Q: What is the target?

A: It is a LuxR-type helix-turn-helix domain-containing protein from Alteromonadaceae.

Q: Here is the target sequence: MTCKSGLTLMKNNDTNKFVDIVNAIGEPEFCHCLLAYFQHFIEFDSASAIHYRKDHVPELLYADLTPSEQTIFHARFLHGAYVASPAYQAYMQHAESGIYPWHTLMPEGFKDSQMYETYYRPSRIEDLLYLFVDCGELGYVQMSMGRYAPNPVFQEADIEEVNAVSDTIIGLFKKHMEMSQLKHTQQAQPLSSLVLDRVNALLDNFEPELLTKREQQIAKLVIMGHSSQSAADILCISPGTERVHRAKLYAKMNLRSNSELFSYFLEKLTQAGDEN

And here is the starting design, a 93-residue minibinder: SREKAERILREAVELAKKSERGEISFEDYLSKELKLVKEIVGDKELIQDFVDELWSDDDDDDDDDEKIRIKWMLQFSIIYAVVVNEEEEKLSS

The predicted pose of the binder on its target:
Amino acid sequence: MTCKSGLTLMKNNDTNKFVDIVNAIGEPEFCHCLLAYFQHFIEFDSASAIHYRKDHVPELLYADLTPSEQTIFHARFLHGAYVASPAYQAYMQHAESGIYPWHTLMPEGFKDSQMYETYYRPSRIEDLLYLFVDCGELGYVQMSMGRYAPNPVFQEADIEEVNAVSDTIIGLFKKHMEMSQLKHTQQAQPLSSLVLDRVNALLDNFEPELLTKREQQIAKLVIMGHSSQSAADILCISPGTERVHRAKLYAKMNLRSNSELFSYFLEKLTQAGDEN
Amino acid sequence: SREKAERILREAVELAKKSERGEISFEDYLSKELKLVKEIVGDKELIQDFVDELWSDDDDDDDDDEKIRIKWMLQFSIIYAVVVNEEEEKLSS
């Protein structure tokens, strides 16, 4: 009964922080409360949480990074480099909900790769520990806890502590995502999160009075730089079918090219203060 | 102005290639790339010329994963610069 003894000895402070998680279900504070609870078990220097959904750009749920590290982190995601990350590849391979040490996700030689040198080493992360939460149709959450030098890499004991509560935490996270679908946050966000949120807001429901859902999906993929073939593959349609939908959306929007669609999107990103 | 957009695109592509190869740090790359792209974000004609040039290589884009990644890097760099530039102008006014 090793886990029961430890839980009993983790008295009022641990119980209060756990209750904070439960009370924050569906609220903007959820990730903060959850990470504060994890701080009782393991040390970490930084944290973030990314929400992936089919047909959406990634959404930043939480970040506790320095401003410059946050800017670099979000630019990595805005540049699309996240698709080459070990965590994203695990998501694409349908990794189950659970706790994942970074080294179990890395391909051999990853720390010698140009991807690592360009997009990870400047962040100064020495190690990462992930919580993956598969929320089904609500998408997939990857929360990360990071350690910088001189903090040592995560050890088996650290992982065992988090694993002991992981099933419960995963269950709460799933409930949070269900409840938060019905709510909105209005708290101030870092500038990098503002960029991501503004892009998401524009692309999630792109021109709904003019375009069909399929045409909206194709517009998003074109704007995000996908080829006709890549877009067709993602949508599970033929290239010919993709081109028919693309031609229809261009006719509806009075556009002649992919470049005009992208320029239209850029104008919309600035419309709030710039409309004639 | 088309000649200016072509120059900026060539320089931005070379910076992205250097970053992919690890020849410059990501911080140096991002700083230099955003400075280049900022030369066009205040001018709708330059933005359109830049974007037109970015898409002018359709045949090459379909054949090379590295080329696709670099195009993505440039697309997201201009997205980032447009939003940041507007937010910075709001703060200064």
């Amino acid at each position: 009964m090793t886990c029961k003894s430890g839980l009993t000895l983790m008295k009022n402070n641990d119980t209060n922080k756990f209750v904070d998680i439960v009370n924050a279900i569906g609220e903007p504070e959820f990730c903060h409360c959850l990470l504060a609870y994890f701080q009782h078990f393991i040390e970490f220097d930084s944290a973030s949480a990314i929400h992936y959904r089919k047909d959406h750009v990634p959404e930043l749920l939480y970040a506790d990074l320095t401003p410059s590290e946050q800017t670099i982190f979000h630019a990595r995601f805005l540049h699309g480099a996240y698709v080459a990350s070990p965590a994203y590849q695990a998501y694409m391979q349908h990794a189950e909900s659970g706790i994942y040490p970074w080294h179990t996700l890395m391909p051999e030689g990853f720390k010698d790769s140009q991807m690592y040198e360009t997009y990870y080493r400047p962040s100064r992360i020495e190690d990462l520990l992930y919580l993956f939460v598969d929320c089904g149709e609500l998408g997939y959450v990857q929360m990360s806890m990071g350690r910088y030098a001189p903090n040592p890499v995560f050890q088996e004991a650290d992982i065992e502590e988090v694993n002991a509560v992981s099933d419960t935490i995963i269950g709460l996270f799933k409930k949070h995502m269900e409840m938060s679908q019905l709510k909105h946050t209005q708290q101030a966000q870092p500038l990098s999160s503002l960029v991501l949120d503004r892009v998401n807001a524009l692309l999630d429901n792109f021109e709904p009075e003019l375009l069909t859902k399929r045409e909206q999906q194709i517009a998003k993929l074109v704007i995000m730089g996908h080829s006709s073939q890549s877009a067709a593959d993602i949508l599970c349609i033929s290239p010919g079918t993709e081109r028919v939908h693309r031609a229809k959306l261009y006719a509806k929007m009075n556009l002649r090219s992919n470049s005009e669609l992208f320029s239209y999107f850029l104008e919309k990103l600035t419309q709030a203060g710039d409309e004639n | 102005s088309r000649e200016k957009a072509e120059r900026i695109l060539r320089e931005a592509v070379e910076l992205a290639k250097k970053s992919e190869r690890g020849e410059i740090s990501f911080e140096d790359y991002l700083s230099k790339e955003l400075k280049l792209v900022k030369e066009i974000v205040g001018d709708k004609e330059l933005i359109q010329d830049f974007v037109d040039e970015l898409w002018s290589d359709d045949d090459d884009d379909d054949d090379d994963d590295e080329k696709i990644r670099i195009k993505w890097m440039l697309q997201f760099s201009i997205i980032y610069a447009v939003v940041v530039n507007e937010e910075e102008e709001k703060l200064s006014s």

Where do they meet?

A: The binder's third and fourth helices face a mostly helical site, formed by target residues around 71–79, 191–203, 222–230 and 257–274. All structures and binding effects here are computed, and would take experiments to confirm.

Q: The first candidate is F26M, in binder helix 2, where the phenylalanine has no consistent target contact. What happens?

A: Predicted binding is essentially unchanged. The methionine reaches the target's Q70, T71 and H74, but these contacts bring no evident benefit. The starting design remains the running best.

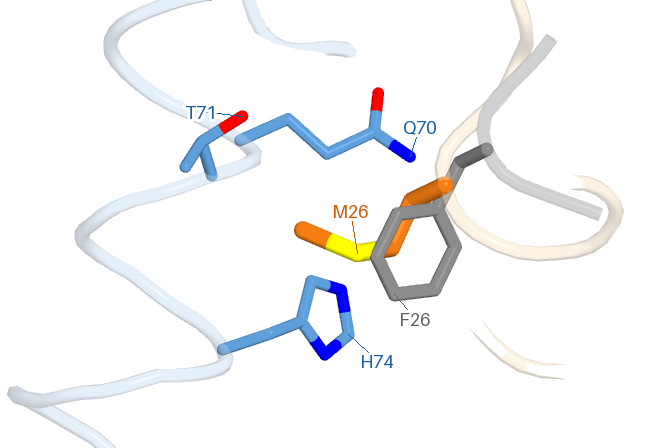
F26M is shown near target Q70, T71 and H74, with the old side chain gray, the new one orange and target residues blue. In every panel, a dashed line is a polar contact in that particular model; the text follows the consensus of the predictions, so the two can differ.

Q: What about I79K with V83M, in binder helix 4? I79 rests on the target's F262 and F265, and V83 on its V195, R198 and L269.

A: The candidate is far less likely to bind, by the model, and has no reliable pose. Burying a charged lysine among aromatic rings is probably costly, though the longer methionine could also be responsible. Both edits are dropped.

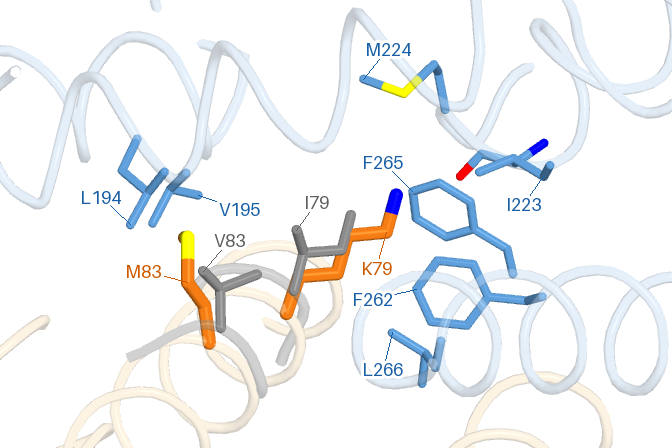
I79K and V83M are shown with target V195, F262, F265 and L266.

Q: Also in helix 4, binder W72 hydrogen-bonds to the backbone of target M224 and G225 and lies against G225 and H226. How does W72F fare?

A: It is predicted to bind worse, and the model cannot place it with confidence. Phenylalanine is smaller and lacks tryptophan's ring NH, so lost bulk or lost hydrogen bonding may explain it. W72 stays.

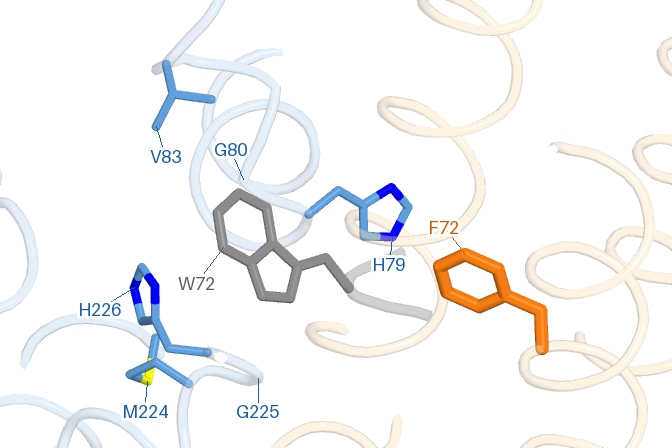
W72F is shown with target H79, M224, G225 and H226.

Q: And V84I with K90R? Binder V84 touches target L191, while binder K90 sits near the like charge of target R198.

A: The pair is about level by the score, so neither is kept. The isoleucine adds target V195 to its contacts, and the arginine only grazes target G273. Any separate effects are too small to see or cancel out.

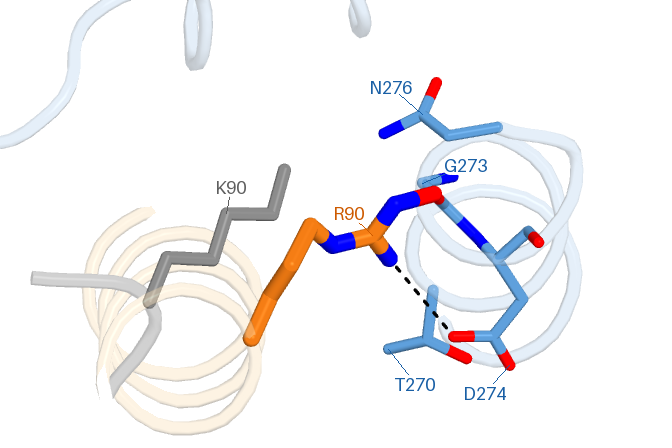
K90R is shown with target T270, G273 and D274.

Q: Binder I78, in helix 4, leans on target F262 and L266. What does I78F do?

A: The candidate is expected to be a weaker binder and is set aside. It has no dependable pose, but a rigid ring may be too bulky for the space that isoleucine fills.

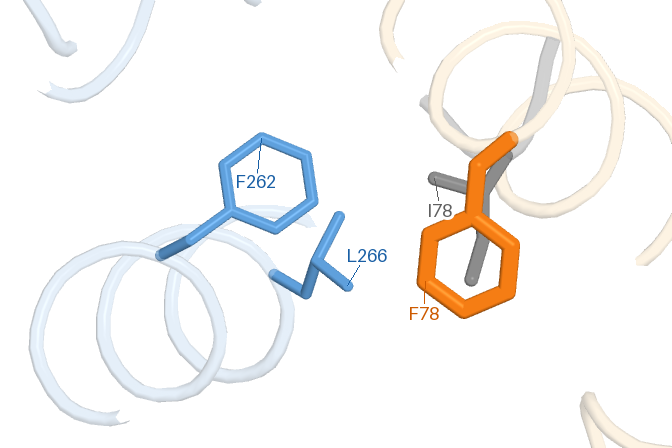
I78F is shown with target F262 and L266.

Q: Nearby, binder F76 sits against target H79. What about F76Y?

A: This one is predicted to bind better and becomes the running best. The tyrosine keeps the H79 contact, while binder F26 now meets target H74 and binder V82 meets target L269. No hydrogen bond appears for the added hydroxyl, so the gain may come from a subtle change in seating.

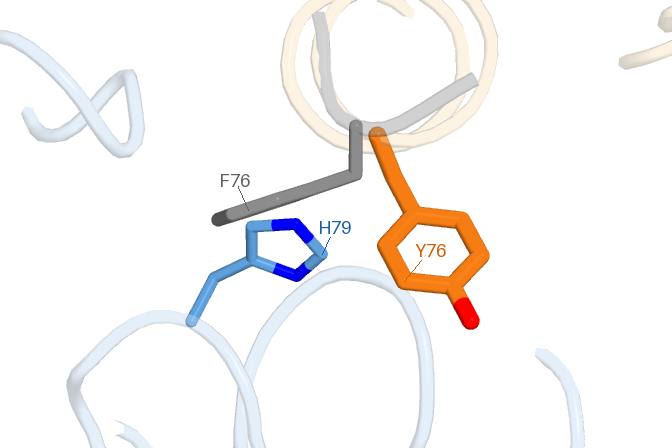
F76Y is shown with target H79.

Q: Next come L34V and Q48M. Binder L34, in helix 2, has no regular target contact, and Q48, in helix 3, hydrogen-bonds to target S263.

A: Predicted binding is stronger, and both edits join the running best. The valine stays clear of the target, while the methionine trades the hydrogen bond for packing against target E260 and S263. Binder D63 also gains a hydrogen bond to target S227. Methionine's flexible chain may fit this surface well, but neither edit can be credited alone.

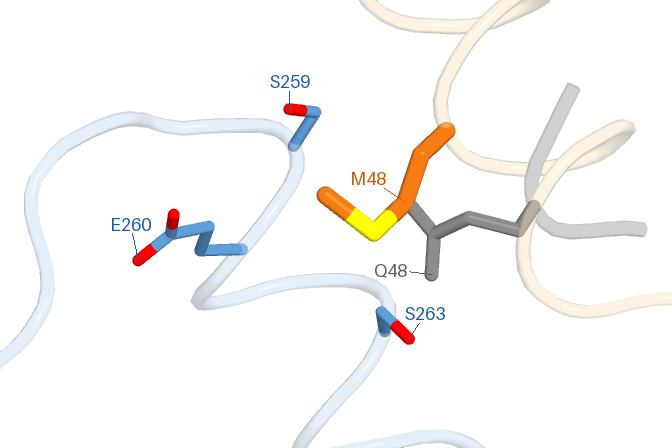
Q48M is shown with target S259, E260 and S263.

Q: Binder I79 still rests on target F262 and F265. What happens with I79L?

A: The candidate is far more likely to bind, by the model, and takes over as the running best. Leucine keeps both rings and adds the target's V199, L266 and L269. It is the same size as isoleucine but branches farther from the backbone, which probably lets it fill this hydrophobic pocket better. Such a pocket would also disfavor the earlier lysine.

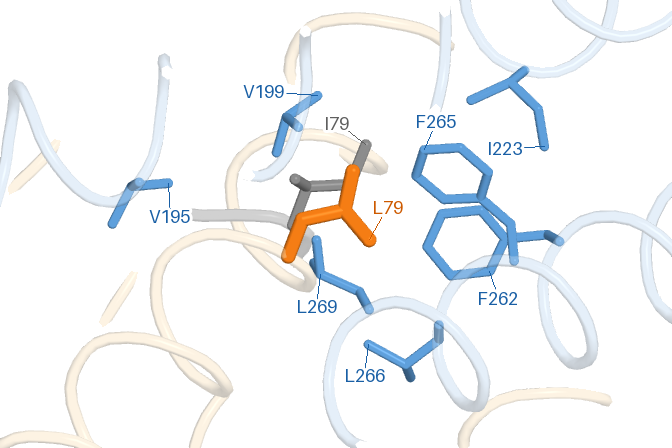
I79L is shown with target V199, F262, F265, L266 and L269.

Q: Binder E87, late in helix 4, touches target L191 and L194 and forms a salt bridge with target R198. How does E87I do?

A: Predicted binding is much weaker, so E87 stays. Of those partners, isoleucine retains only L191. Despite the neighboring leucines, this spot seems to need a negative charge to pair with the arginine.

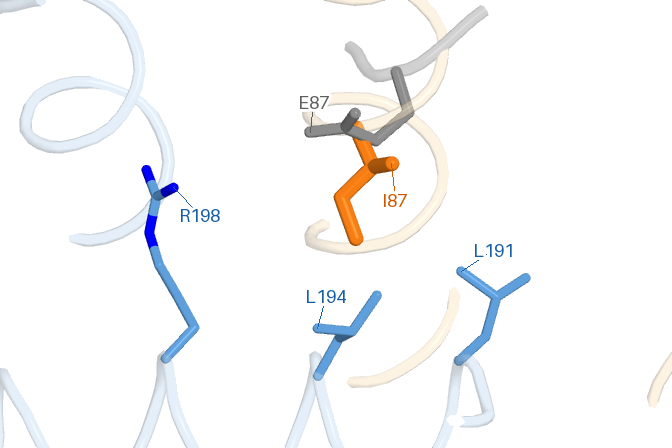
E87I is shown with target L191, L194 and R198.

Q: Binder R69, early in helix 4, lies against target R76. What about R69Q?

A: It is superior by the score and is carried forward. The glutamine only brushes the target's H74, A75 and H79, but binder D65 now meets target I72 and R76, and binder I68 meets target A75. Removing a positive charge beside the target's arginine likely eases repulsion and lets these neighbors settle in.

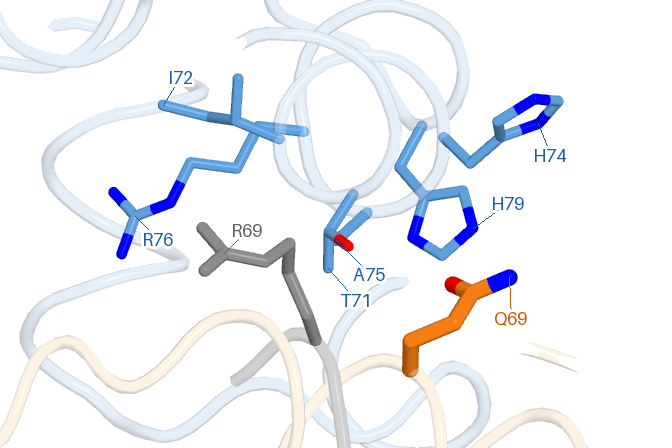
R69Q is shown with target H74, A75, R76 and H79.

Q: In helix 3, binder W55 covers target V222, G225, H226 and N258. What does W55M do?

A: The candidate is expected to be a much weaker binder and is dropped. The pose shifts, and the methionine contacts target N258, S259 and F262, leaving V222, G225 and H226. A slim chain probably cannot replace the broad ring against that target loop.

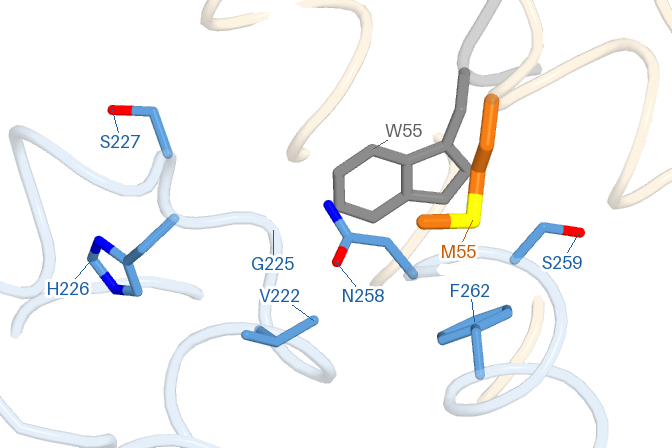
W55M is shown with target V222, G225, H226, N258, S259 and F262.

Q: Binder D58, in a loop, only just reaches target S227. And D58E?

A: It is predicted to bind about as well, so the running best stands. The longer glutamate makes fuller contact with S227, but this peripheral contact seems to count for little.

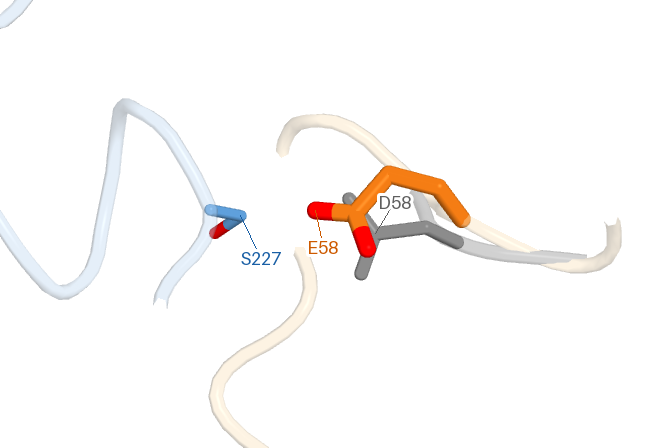
D58E is shown with target S227.

Q: In the running best, binder W72 now nestles against target H79, I223 and M224. What about W72V?

A: The candidate is far inferior by the score and is not kept. The binder shifts, with valine touching target H79, G225 and H226, while binder I47, D65 and I68 lose contacts. Together with W72F, this suggests that tryptophan's large ring helps seat the binder.

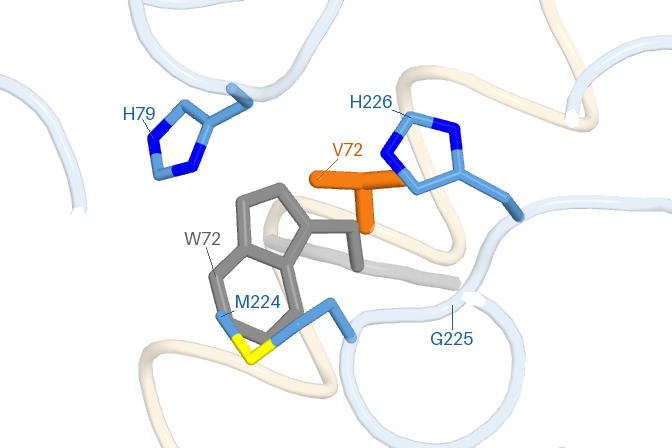
W72V is shown with target H79, M224, G225 and H226.

Q: Its neighbor, binder K71, lies against target G225 and hydrogen-bonds to its backbone. How does K71L fare?

A: It is predicted to bind much worse, and no convincing pose emerges, so K71 stays. Leucine cannot donate a side-chain hydrogen bond, which may leave the loop's backbone oxygen without a partner.

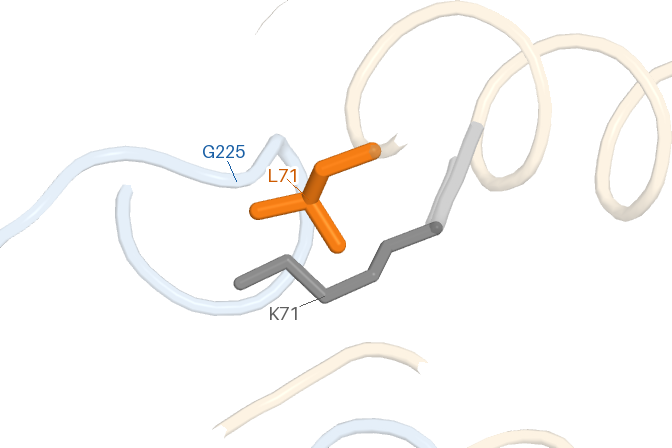
K71L is shown with target G225.

Q: Which design is best overall?

A: It is the one carrying L34V, Q48M, R69Q, F76Y and I79L. It has a confidently modelled interface and is expected to be a far stronger binder than the start.

Its sequence is: SREKAERILREAVELAKKSERGEISFEDYLSKEVKLVKEIVGDKELIMDFVDELWSDDDDDDDDDEKIQIKWMLQYSILYAVVVNEEEEKLSS

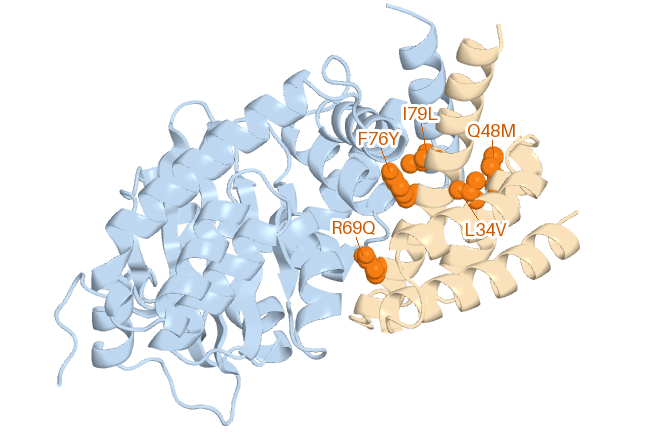
The whole final complex is shown with the target pale blue, the binder pale orange and the side chains that differ from the start as orange spheres.

Q: What does this target want from a binder?

A: The predictions favor a hydrophobic center with well-matched shapes: leucine at binder position 79, in the pocket of target V199, F262, F265, L266 and L269, with isoleucine at 78 beside it. Tyrosine is preferred to phenylalanine at binder 76, which ends up against target L196 and V199.

Around the target stretch from V222 to H226, they favor tryptophans at binder 55 and 72 and a hydrogen-bonding lysine at 71. Charges should complement the target's arginines, with glutamate at binder 87 for target R198 and neutral glutamine at 69 near target R76. Binder M48 and V34 are supported only as a pair.

The predictions argue against shrinking either tryptophan, putting a ring at 78, replacing K71 or E87 with a hydrophobic residue and, probably, burying a charge at 79. Extra contacts at the edges, as at binder 26 and 58, bring no clear predicted gain.